Side-chain swaps in a nanobody designed against a Fusibacter DUF302 domain-containing protein

Target sequence: MNVNYKIQSHKSFEDTIEDLVESLKEQQFGVLWTFDLKGKLVEKGLDYDRQYTILEVCNPKQALDVLNTNHEAGFFLPCKIIVYEDHGDIYVGMPRPTSLIGLLGDSALISAAETVESSLKTAILKSCEVFNEKDLKHQ

Starting nanobody (VHH) sequence: QVQLVESGGGLVRTGGSLRLSCAASGSTLRIRRMKWYRQAPGLQREWIATIFSGGVIMYASSVEGRFTGSRENEETVYLYLNNLEPEDTAVYYCEVRYYNSGVPYWGQGTQVTVSS

Backbone model:
């Protein structure tokens, strides 16, 4: 059982984030907050040399629906997506909404979690897609 | 040809505020993102903020909470500098990237000087 969903991106760190923001919008998810974790660790004097950004994202209608079903769903809102570098490769990942909802034990939330998860997987996959004809000229 | 013009720099006292602007022109391509950088004398250029095409803004941790970006339109962005300190003294640069282009374009920079 995989708690997380993670895909490698073959784009640059910033192109991946740009395309993720756009694909989230197509799925009716807005980005509420971004956090430059690398920059914060370095500012605090800690040795961290890899790009790492956290995004908090939300579809307000879906959030309202899950909160109306169970107020404690708020423990997992807004949804988190990470974009990070590891050994020169870029990854996009999230904890699966269906895995998080399982921690509450509320079966009434399962269908909503599956819907959110499907939308976020679609956005993440699209953000990591590799080619159009113009990108081939860079190889 | 692409032109990128920063403005709004100047001399301000500690605790003061400025608004920088950056306007891109000269391309029919859609802008992918615009970014703010700064460079203090003797230091490397430092990333400050990225304004993505959808209006989402990422900030460097060093300025989060004090600096605010905004997008007026597709080609013009602002950077509001609040609670300025002498350490914020630098030339502030704008960078633009377009869809379907492999290279960024840079402006000439605008000087910000914060006196004690």
């Amino acid at each position: 059982m995989n708690v997380n969903y993670k895909i490698q991106s073959h784009k640059s760190f910033e192109d991946t984030i740009e395309d993720l923001v756009e694909s989230l919008k197509e799925q009716q998810f807005g980005v509420l907050w971004t956090f430059d974790l690398k920059g914060k660790l370095v500012e605090k004097g800690l040795d961290y040399d890899r790009q790492y950004t956290i995004l908090e994202v939300c579809n307000p209608k879906q959030a309202l629906d899950v909160l109306n079903t169970n107020h404690e769903a708020g423990f997992f809102l807004p949804c988190k997506i990470i974009v990070y570098e590891d050994h020169g490769d870029i990854y996009v990942g999230m904890p699966r909404p269906t895995s998080l909802i399982g921690l509450l034990g509320d079966s009434a939330l399962i269908s909503a979690a599956e819907t959110v998860e499907s939308s976020l997987k679609t956005a993440i996959l699209k953000s990591c897609e590799v080619f159009n004809e113009k990108d081939l000229k860079h190889q | 040809q692409v032109q990128l013009v920063e403005s709004g720099g100047g001399l301000v006292r500690t605790g003061g505020s400025l608004r920088l602007s950056c306007a891109a022109s000269g391309s029919t391509l859609r802008i992918r993102r615009m970014k703010w950088y700064r460079q203090a004398p003797g230091l490397q250029r430092e990333w400050i903020a990225t304004i993505f095409s959808g209006g989402v803004i990422m900030y460097a941790s060093s300025v989060e909470g004090r600096f605010t970006g905004s997008r007026e339109n597709e080609e013009t962005v602002y950077l509001y500098l609040n609670n300025l300190e002498p350490e914020d003294t630098a030339v502030y640069y704008c960078e633009v990237r377009y869809y379907n282009s492999g290279v960024p374009y840079w402006g000439q920079g605008t000087q910000v000087t914060v006196s004690s």

The site on this Fusibacter protein combines an acidic helix (E14, D15, E18, D19 and E22, with nonpolar I17 and V21 among them), a strand running from V31 to D36, and a second helix bearing G39, K40 and E43. In the starting binder, CDR1 residues R32, R33 and K35 form salt bridges with the acidic helix, while CDR2 lies against the nonpolar residues and hydrogen bonds to the strand. Residues are numbered sequentially along each chain, not by an antibody scheme.

All structures and binding effects described here are computational predictions, not measurements. Each round applies one or more swaps to the best binder so far, the incumbent, and compares the result with it.

Round 1 tests G54L+I57V in CDR2. Binder G54 has no steady contact with the target, and I57 hydrogen bonds through its backbone to target T34. Predicted binding improves, and the variant becomes the incumbent. L54 packs against target V21, E22 and K25, and V57 keeps the backbone bond. Binder R33 gains a salt bridge to target E18, and binder S53 and Y99 gain hydrogen bonds to target E22, although binder W47 leaves target D36. Leucine plausibly covers helix surface that glycine leaves bare, but neither swap is tested alone, so the gain belongs to the pair.

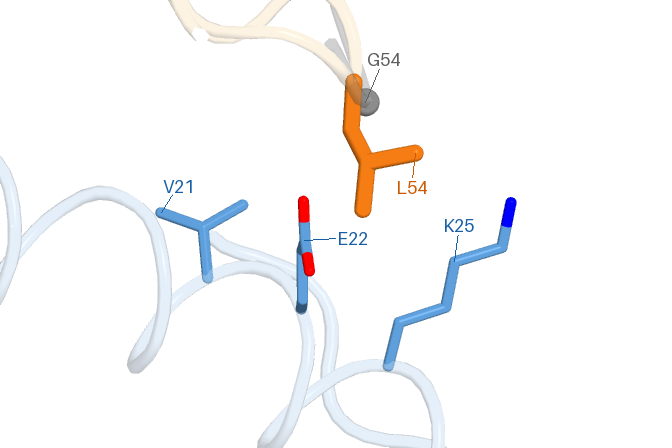
G54L beside target V21, E22 and K25, with the old side chain in gray, the new one in orange and target residues in blue. Throughout, dashed lines are the polar contacts of just the one model drawn; the text follows the consensus of the predictions, so the two can differ.

Round 2 tests F52I, at a CDR2 position whose ring rests on target I17 and E18. Following this swap, the target is predicted to be bound far worse than by the incumbent, which stays. No reliable bound arrangement emerges. Isoleucine is also hydrophobic, but shorter and branched near the backbone, so the flat shape and reach of the ring probably matter.

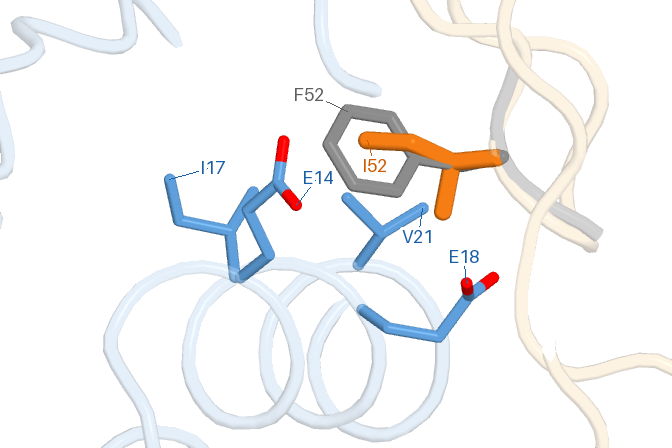
F52I laid onto the incumbent's pose, with target E14, I17, E18 and V21.

Round 3 tests T50N in CDR2, where the threonine only grazes target E14. The swap lowers predicted affinity and is dropped. N50 gains a hydrogen bond to target E14, but binder R33 loses its salt bridge to target E18, and binder R30 loses a backbone hydrogen bond with target D135. The larger side chain may nudge CDR1 out of place, costing more than the new bond returns.

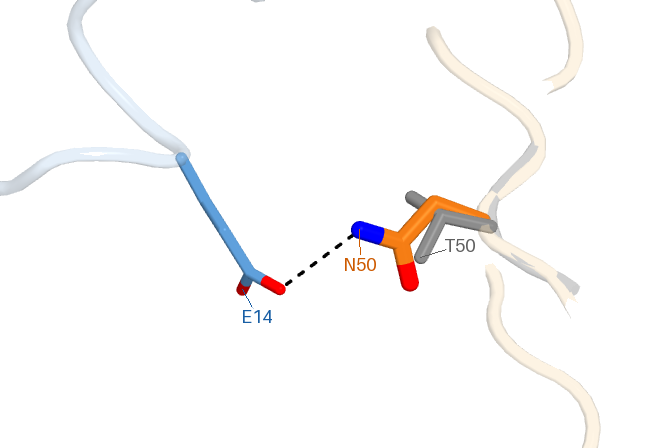
T50N beside target E14.

Round 4 tests R32K in CDR1. The arginine packs against target D15 and E18, forms salt bridges with D15 and D19, and hydrogen bonds to the D15 backbone. The expectation from modelling is that binding is about unchanged, and the incumbent stays. K32 retains only the packing and salt bridge with target D15, and binder R30 loses its links to target E22 and D135. Keeping a positive charge appears sufficient in this background, though the contacts alone would suggest a loss.

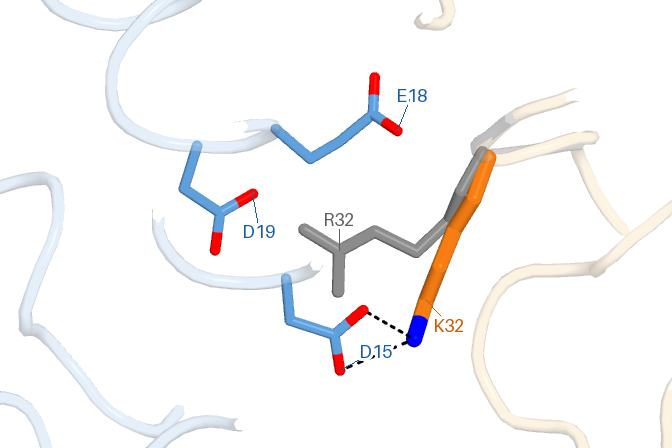
R32K beside target D15, E18 and D19.

Round 5 tests L29R+F52Y. Binder L29, in CDR1, lightly brushes target D135, L136 and K137, in a loop near the C terminus, while F52 lies on target I17 and E18. Predicted binding is weakened, and neither swap is kept. Y52 preserves the ring's packing, but R29 finds no steady partner, and binder S27, T28 and R30 lose backbone hydrogen bonds to target K137 and D135. New contacts from binder M58 to target D36 and binder Y99 to target E18 do not compensate. The loosening of CDR1 from the target loop is a plausible cause, but the two swaps cannot be separated.

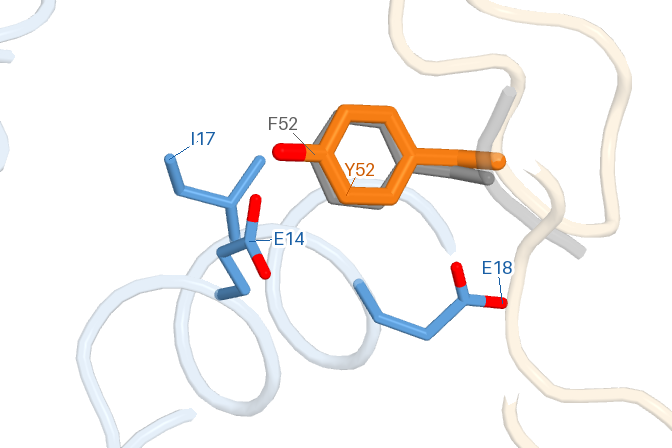
F52Y beside target E14, I17 and E18.

Round 6 tests L29F+R33S in CDR1. L29 sits at the edge of the same target loop. R33 packs against target E14, forms salt bridges with E14, D15 and E18, and hydrogen bonds to E18 through its backbone. With these swaps, the target is expected to be bound much more weakly, and the incumbent is retained. The complex cannot be modelled with confidence. Serine is probably too short to span the acidic cluster, although the bulkier F29 may also contribute.

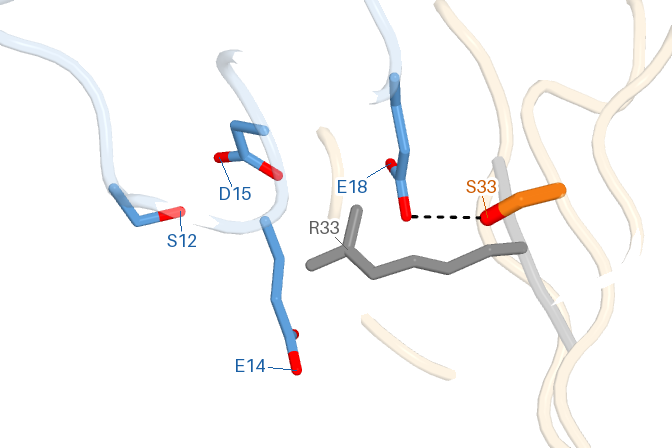
R33S with target S12, E14, D15 and E18.

Round 7 tests L29D+R33N, replacing the same light loop contact and the same salt bridges. The pair severely compromises predicted affinity and is discarded. Again there is no dependable pose. Asparagine is polar but lacks the reach of arginine, and D29 brings a negative charge near target D135. Either or both could be responsible.

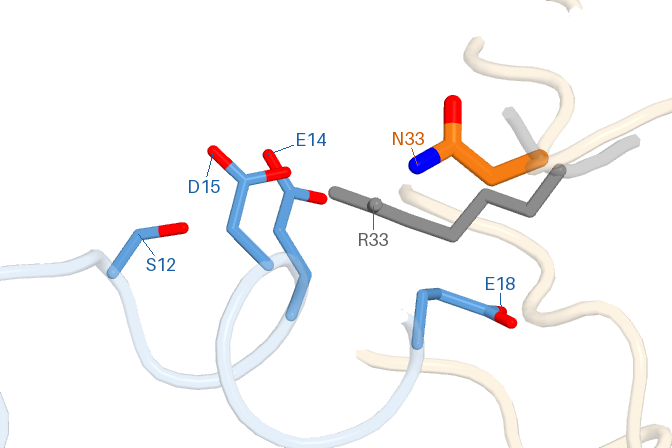
R33N with target S12, E14, D15 and E18.

Round 8 tests T50K, returning to the threonine that just reaches target E14. The model suggests that this swap greatly weakens binding, so the incumbent stands. No trustworthy complex is available to inspect. A lysine near a glutamate looks attractive, but binder R33 and K35 already pair with target E14. Together with T50N, the result suggests that position 50 has little room for a longer side chain.

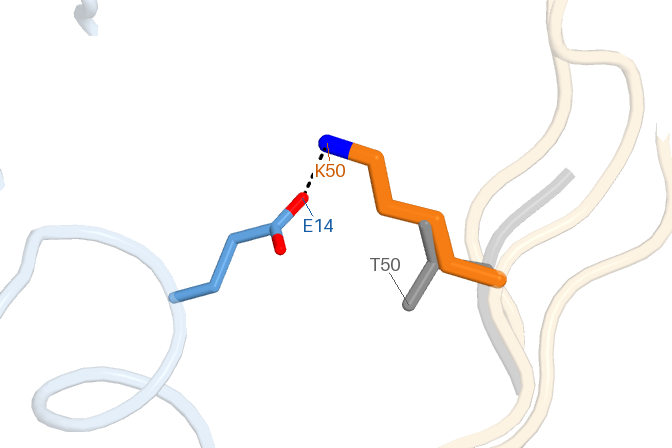
T50K with target E14.

Round 9 tests R33L alone, removing the arginine that bridges target E14, D15 and E18. Computed binding is weakened, and the swap is not carried forward. L33 makes only glancing contact with target E14. Binder R97 picks up a salt bridge to target E14 and binder Y99 a hydrogen bond to target E18, which may cushion the loss. Leucine has no polar group to offer the carboxylates, the likely reason it falls short.

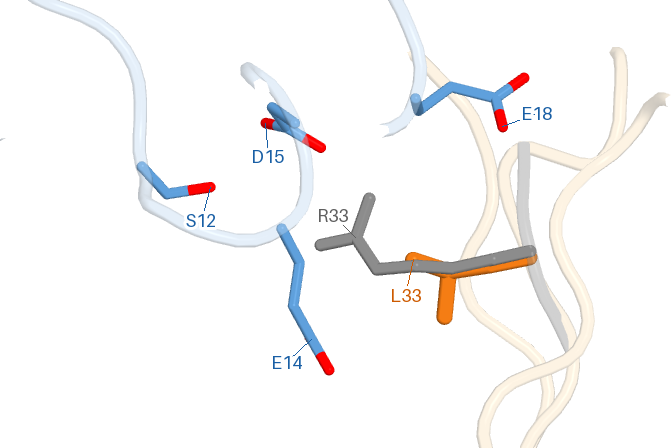
R33L beside target S12, E14, D15 and E18.

Round 10 tests M58L in CDR2, where the methionine packs against target strand residues T34 and T53. Following M58L, the target is predicted to be bound better, and this variant becomes the incumbent. L58 lies along target T34, F35 and D36, and binder Y99 gains packing against target K134. The branched, less flexible leucine seems to fit the strand surface more closely while remaining nonpolar.

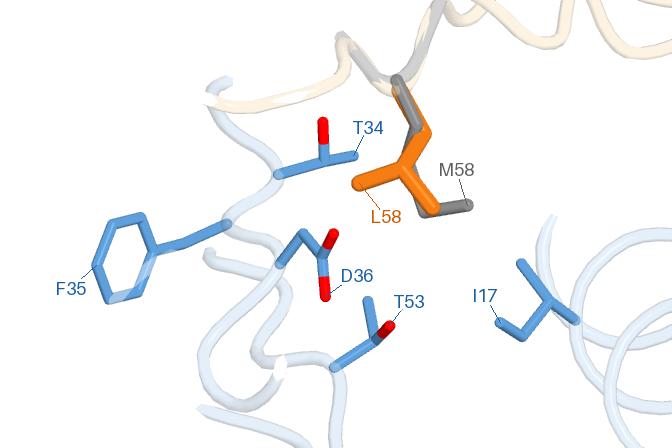
M58L beside target I17, T34, F35, D36 and T53.

Round 11 tests R33Y, again replacing the salt bridges to target E14, D15 and E18. The swap leaves predicted affinity about the same, and the incumbent keeps R33. Y33 packs against all three acids and hydrogen bonds to target D15. Binder K35 and F52 gain packing on target E14. Against this, binder L54 loses target E22, binder S61 loses its hydrogen bond to target E43, and binder R32 approaches the like-charged target K11. Positive charge thus appears dispensable at position 33. Arginine and tyrosine share a long reach and a hydrogen-bonding tip, a combination that serine, asparagine and leucine lack.

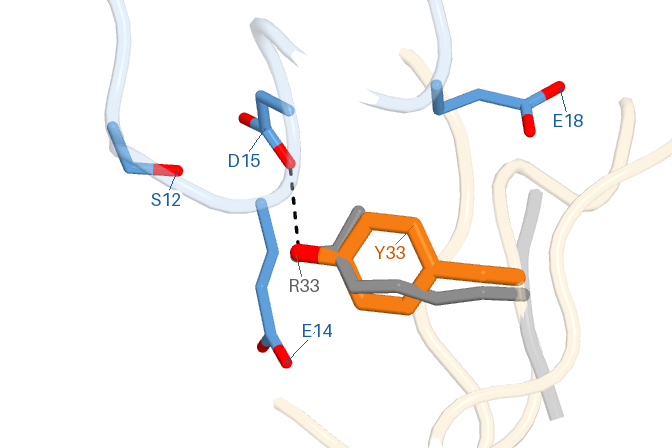
R33Y beside target S12, E14, D15 and E18.

Round 12 tests F52K, at the ring that covers target I17 and E18. Binding is expected to be far weaker, and the swap is rejected. The variant has no well-defined placement on the target. Although acids surround this spot, a slender, charged chain is probably a poor cover for target I17. Of the replacements tried here, only aromatic tyrosine preserves a modelled interface.

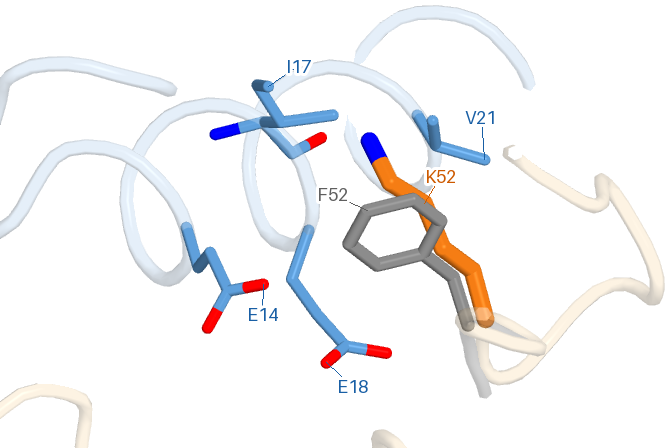
F52K laid onto the incumbent's pose, with target E14, I17, E18 and V21.

Round 13 tests P104G in CDR3, where the proline has no steady target contact. Predicted binding is improved, making this variant the incumbent. G104 has no steady contact either, but other residues shift. Binder Y99 leaves target K134 to pack against D15 and hydrogen bond to D19, and binder R32 trades its salt bridge with target D15 for one with E22. The effect is presumably indirect: replacing rigid proline with flexible glycine may let CDR3 settle against the acidic helix.

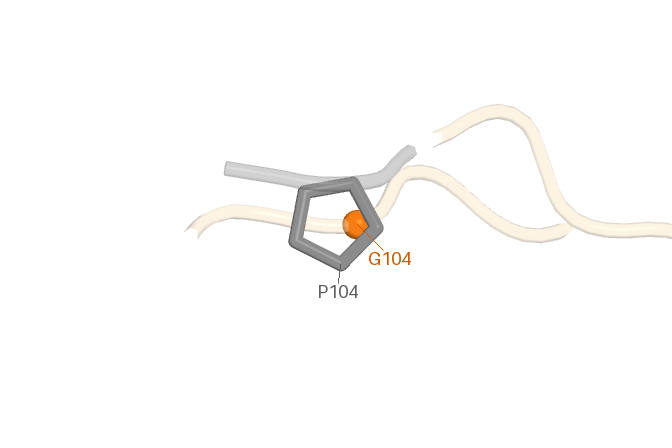
P104G, with no target residue close enough to be drawn.

Round 14 tests R32K in the current background, where the arginine packs against target E18 and forms salt bridges with D19, E22 and D135. Following the swap, the target is predicted to be bound worse, and R32 is retained. K32 keeps the packing but bridges only to target D15. Binder L29 loses target L136, binder R33 its backbone bond to target E18, and binder Y99 its packing on target D15. Lysine reaches D15 both here and in round 4, but arginine now links the helix to the C-terminal loop, a role its broad guanidinium group probably fills better. The cost of a conservative swap can therefore depend on the rest of the design.

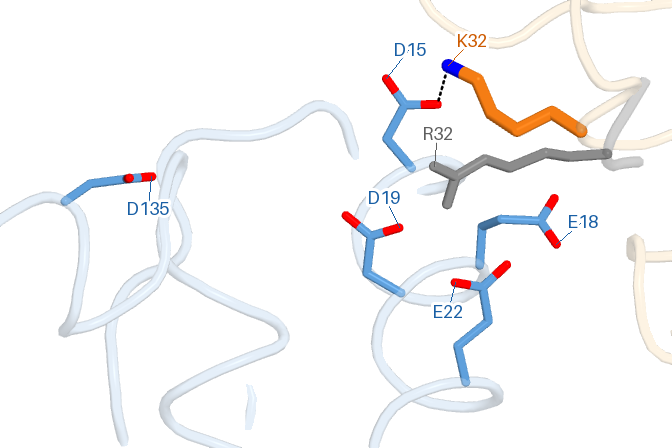
R32K beside target D15, E18, D19, E22 and D135.

Round 15 tests L54R+N100P. Binder L54 packs against target V21, E22 and K25, and N100, in CDR3, hydrogen bonds through its backbone to target D15. The pair sharply reduces predicted affinity, and the incumbent stays. No credible pose is obtained. Arginine would place a charge beside target V21 and K25, while proline has no backbone NH to donate and restricts the loop. Their separate effects are unknown.

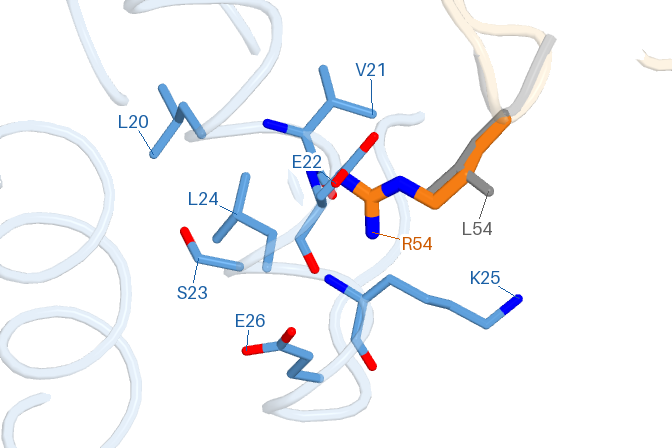
L54R laid onto the incumbent's pose, with target L20, V21, E22, S23, L24, K25 and E26.

The best design overall is the round 13 incumbent, carrying G54L+I57V+M58L+P104G. Its interface is modelled with confidence, and its predicted binding is far better than that of the starting nanobody.

Final sequence: QVQLVESGGGLVRTGGSLRLSCAASGSTLRIRRMKWYRQAPGLQREWIATIFSLGVVLYASSVEGRFTGSRENEETVYLYLNNLEPEDTAVYYCEVRYYNSGVGYWGQGTQVTVSS

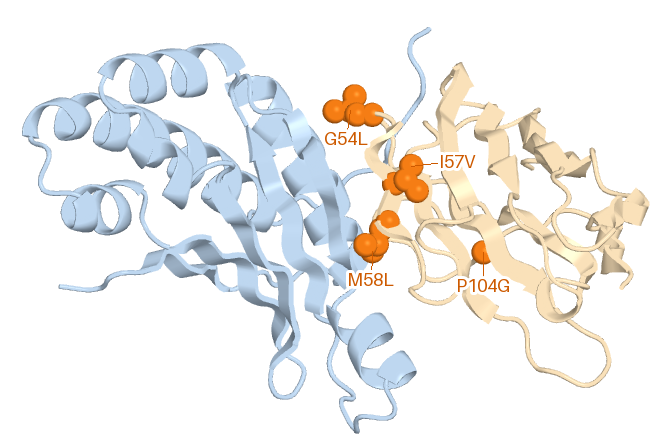
The final complex, with the target in pale blue, the binder in pale orange and the side chains that differ from the start as orange spheres.

For this target, the predictions favor long polar side chains over the acidic helix and well-fitted nonpolar ones beside it. In CDR1, that means arginine at 32 and arginine or tyrosine at 33, alongside K35, which pairs with target E14 but is never varied. In CDR2, they favor phenylalanine at 52 over target I17, the small threonine at 50, and leucine at 58 along the strand. Leucine at 54 against target V21 is favored together with V57, whose backbone bonds to target T34. In CDR3, they favor glycine at 104, with Y99 and N100 meeting the helix.

The predictions disfavor isoleucine or lysine at 52, asparagine or lysine at 50, leucine at 33, and lysine at 32 once arginine there reaches target D135. Short side chains at 33, replacements for L29, and the swaps F52Y, L54R and N100P fare poorly as well, but are tested only in pairs. Despite the acidity of the site, none of the variants that introduce a positive charge at a new position improves predicted binding.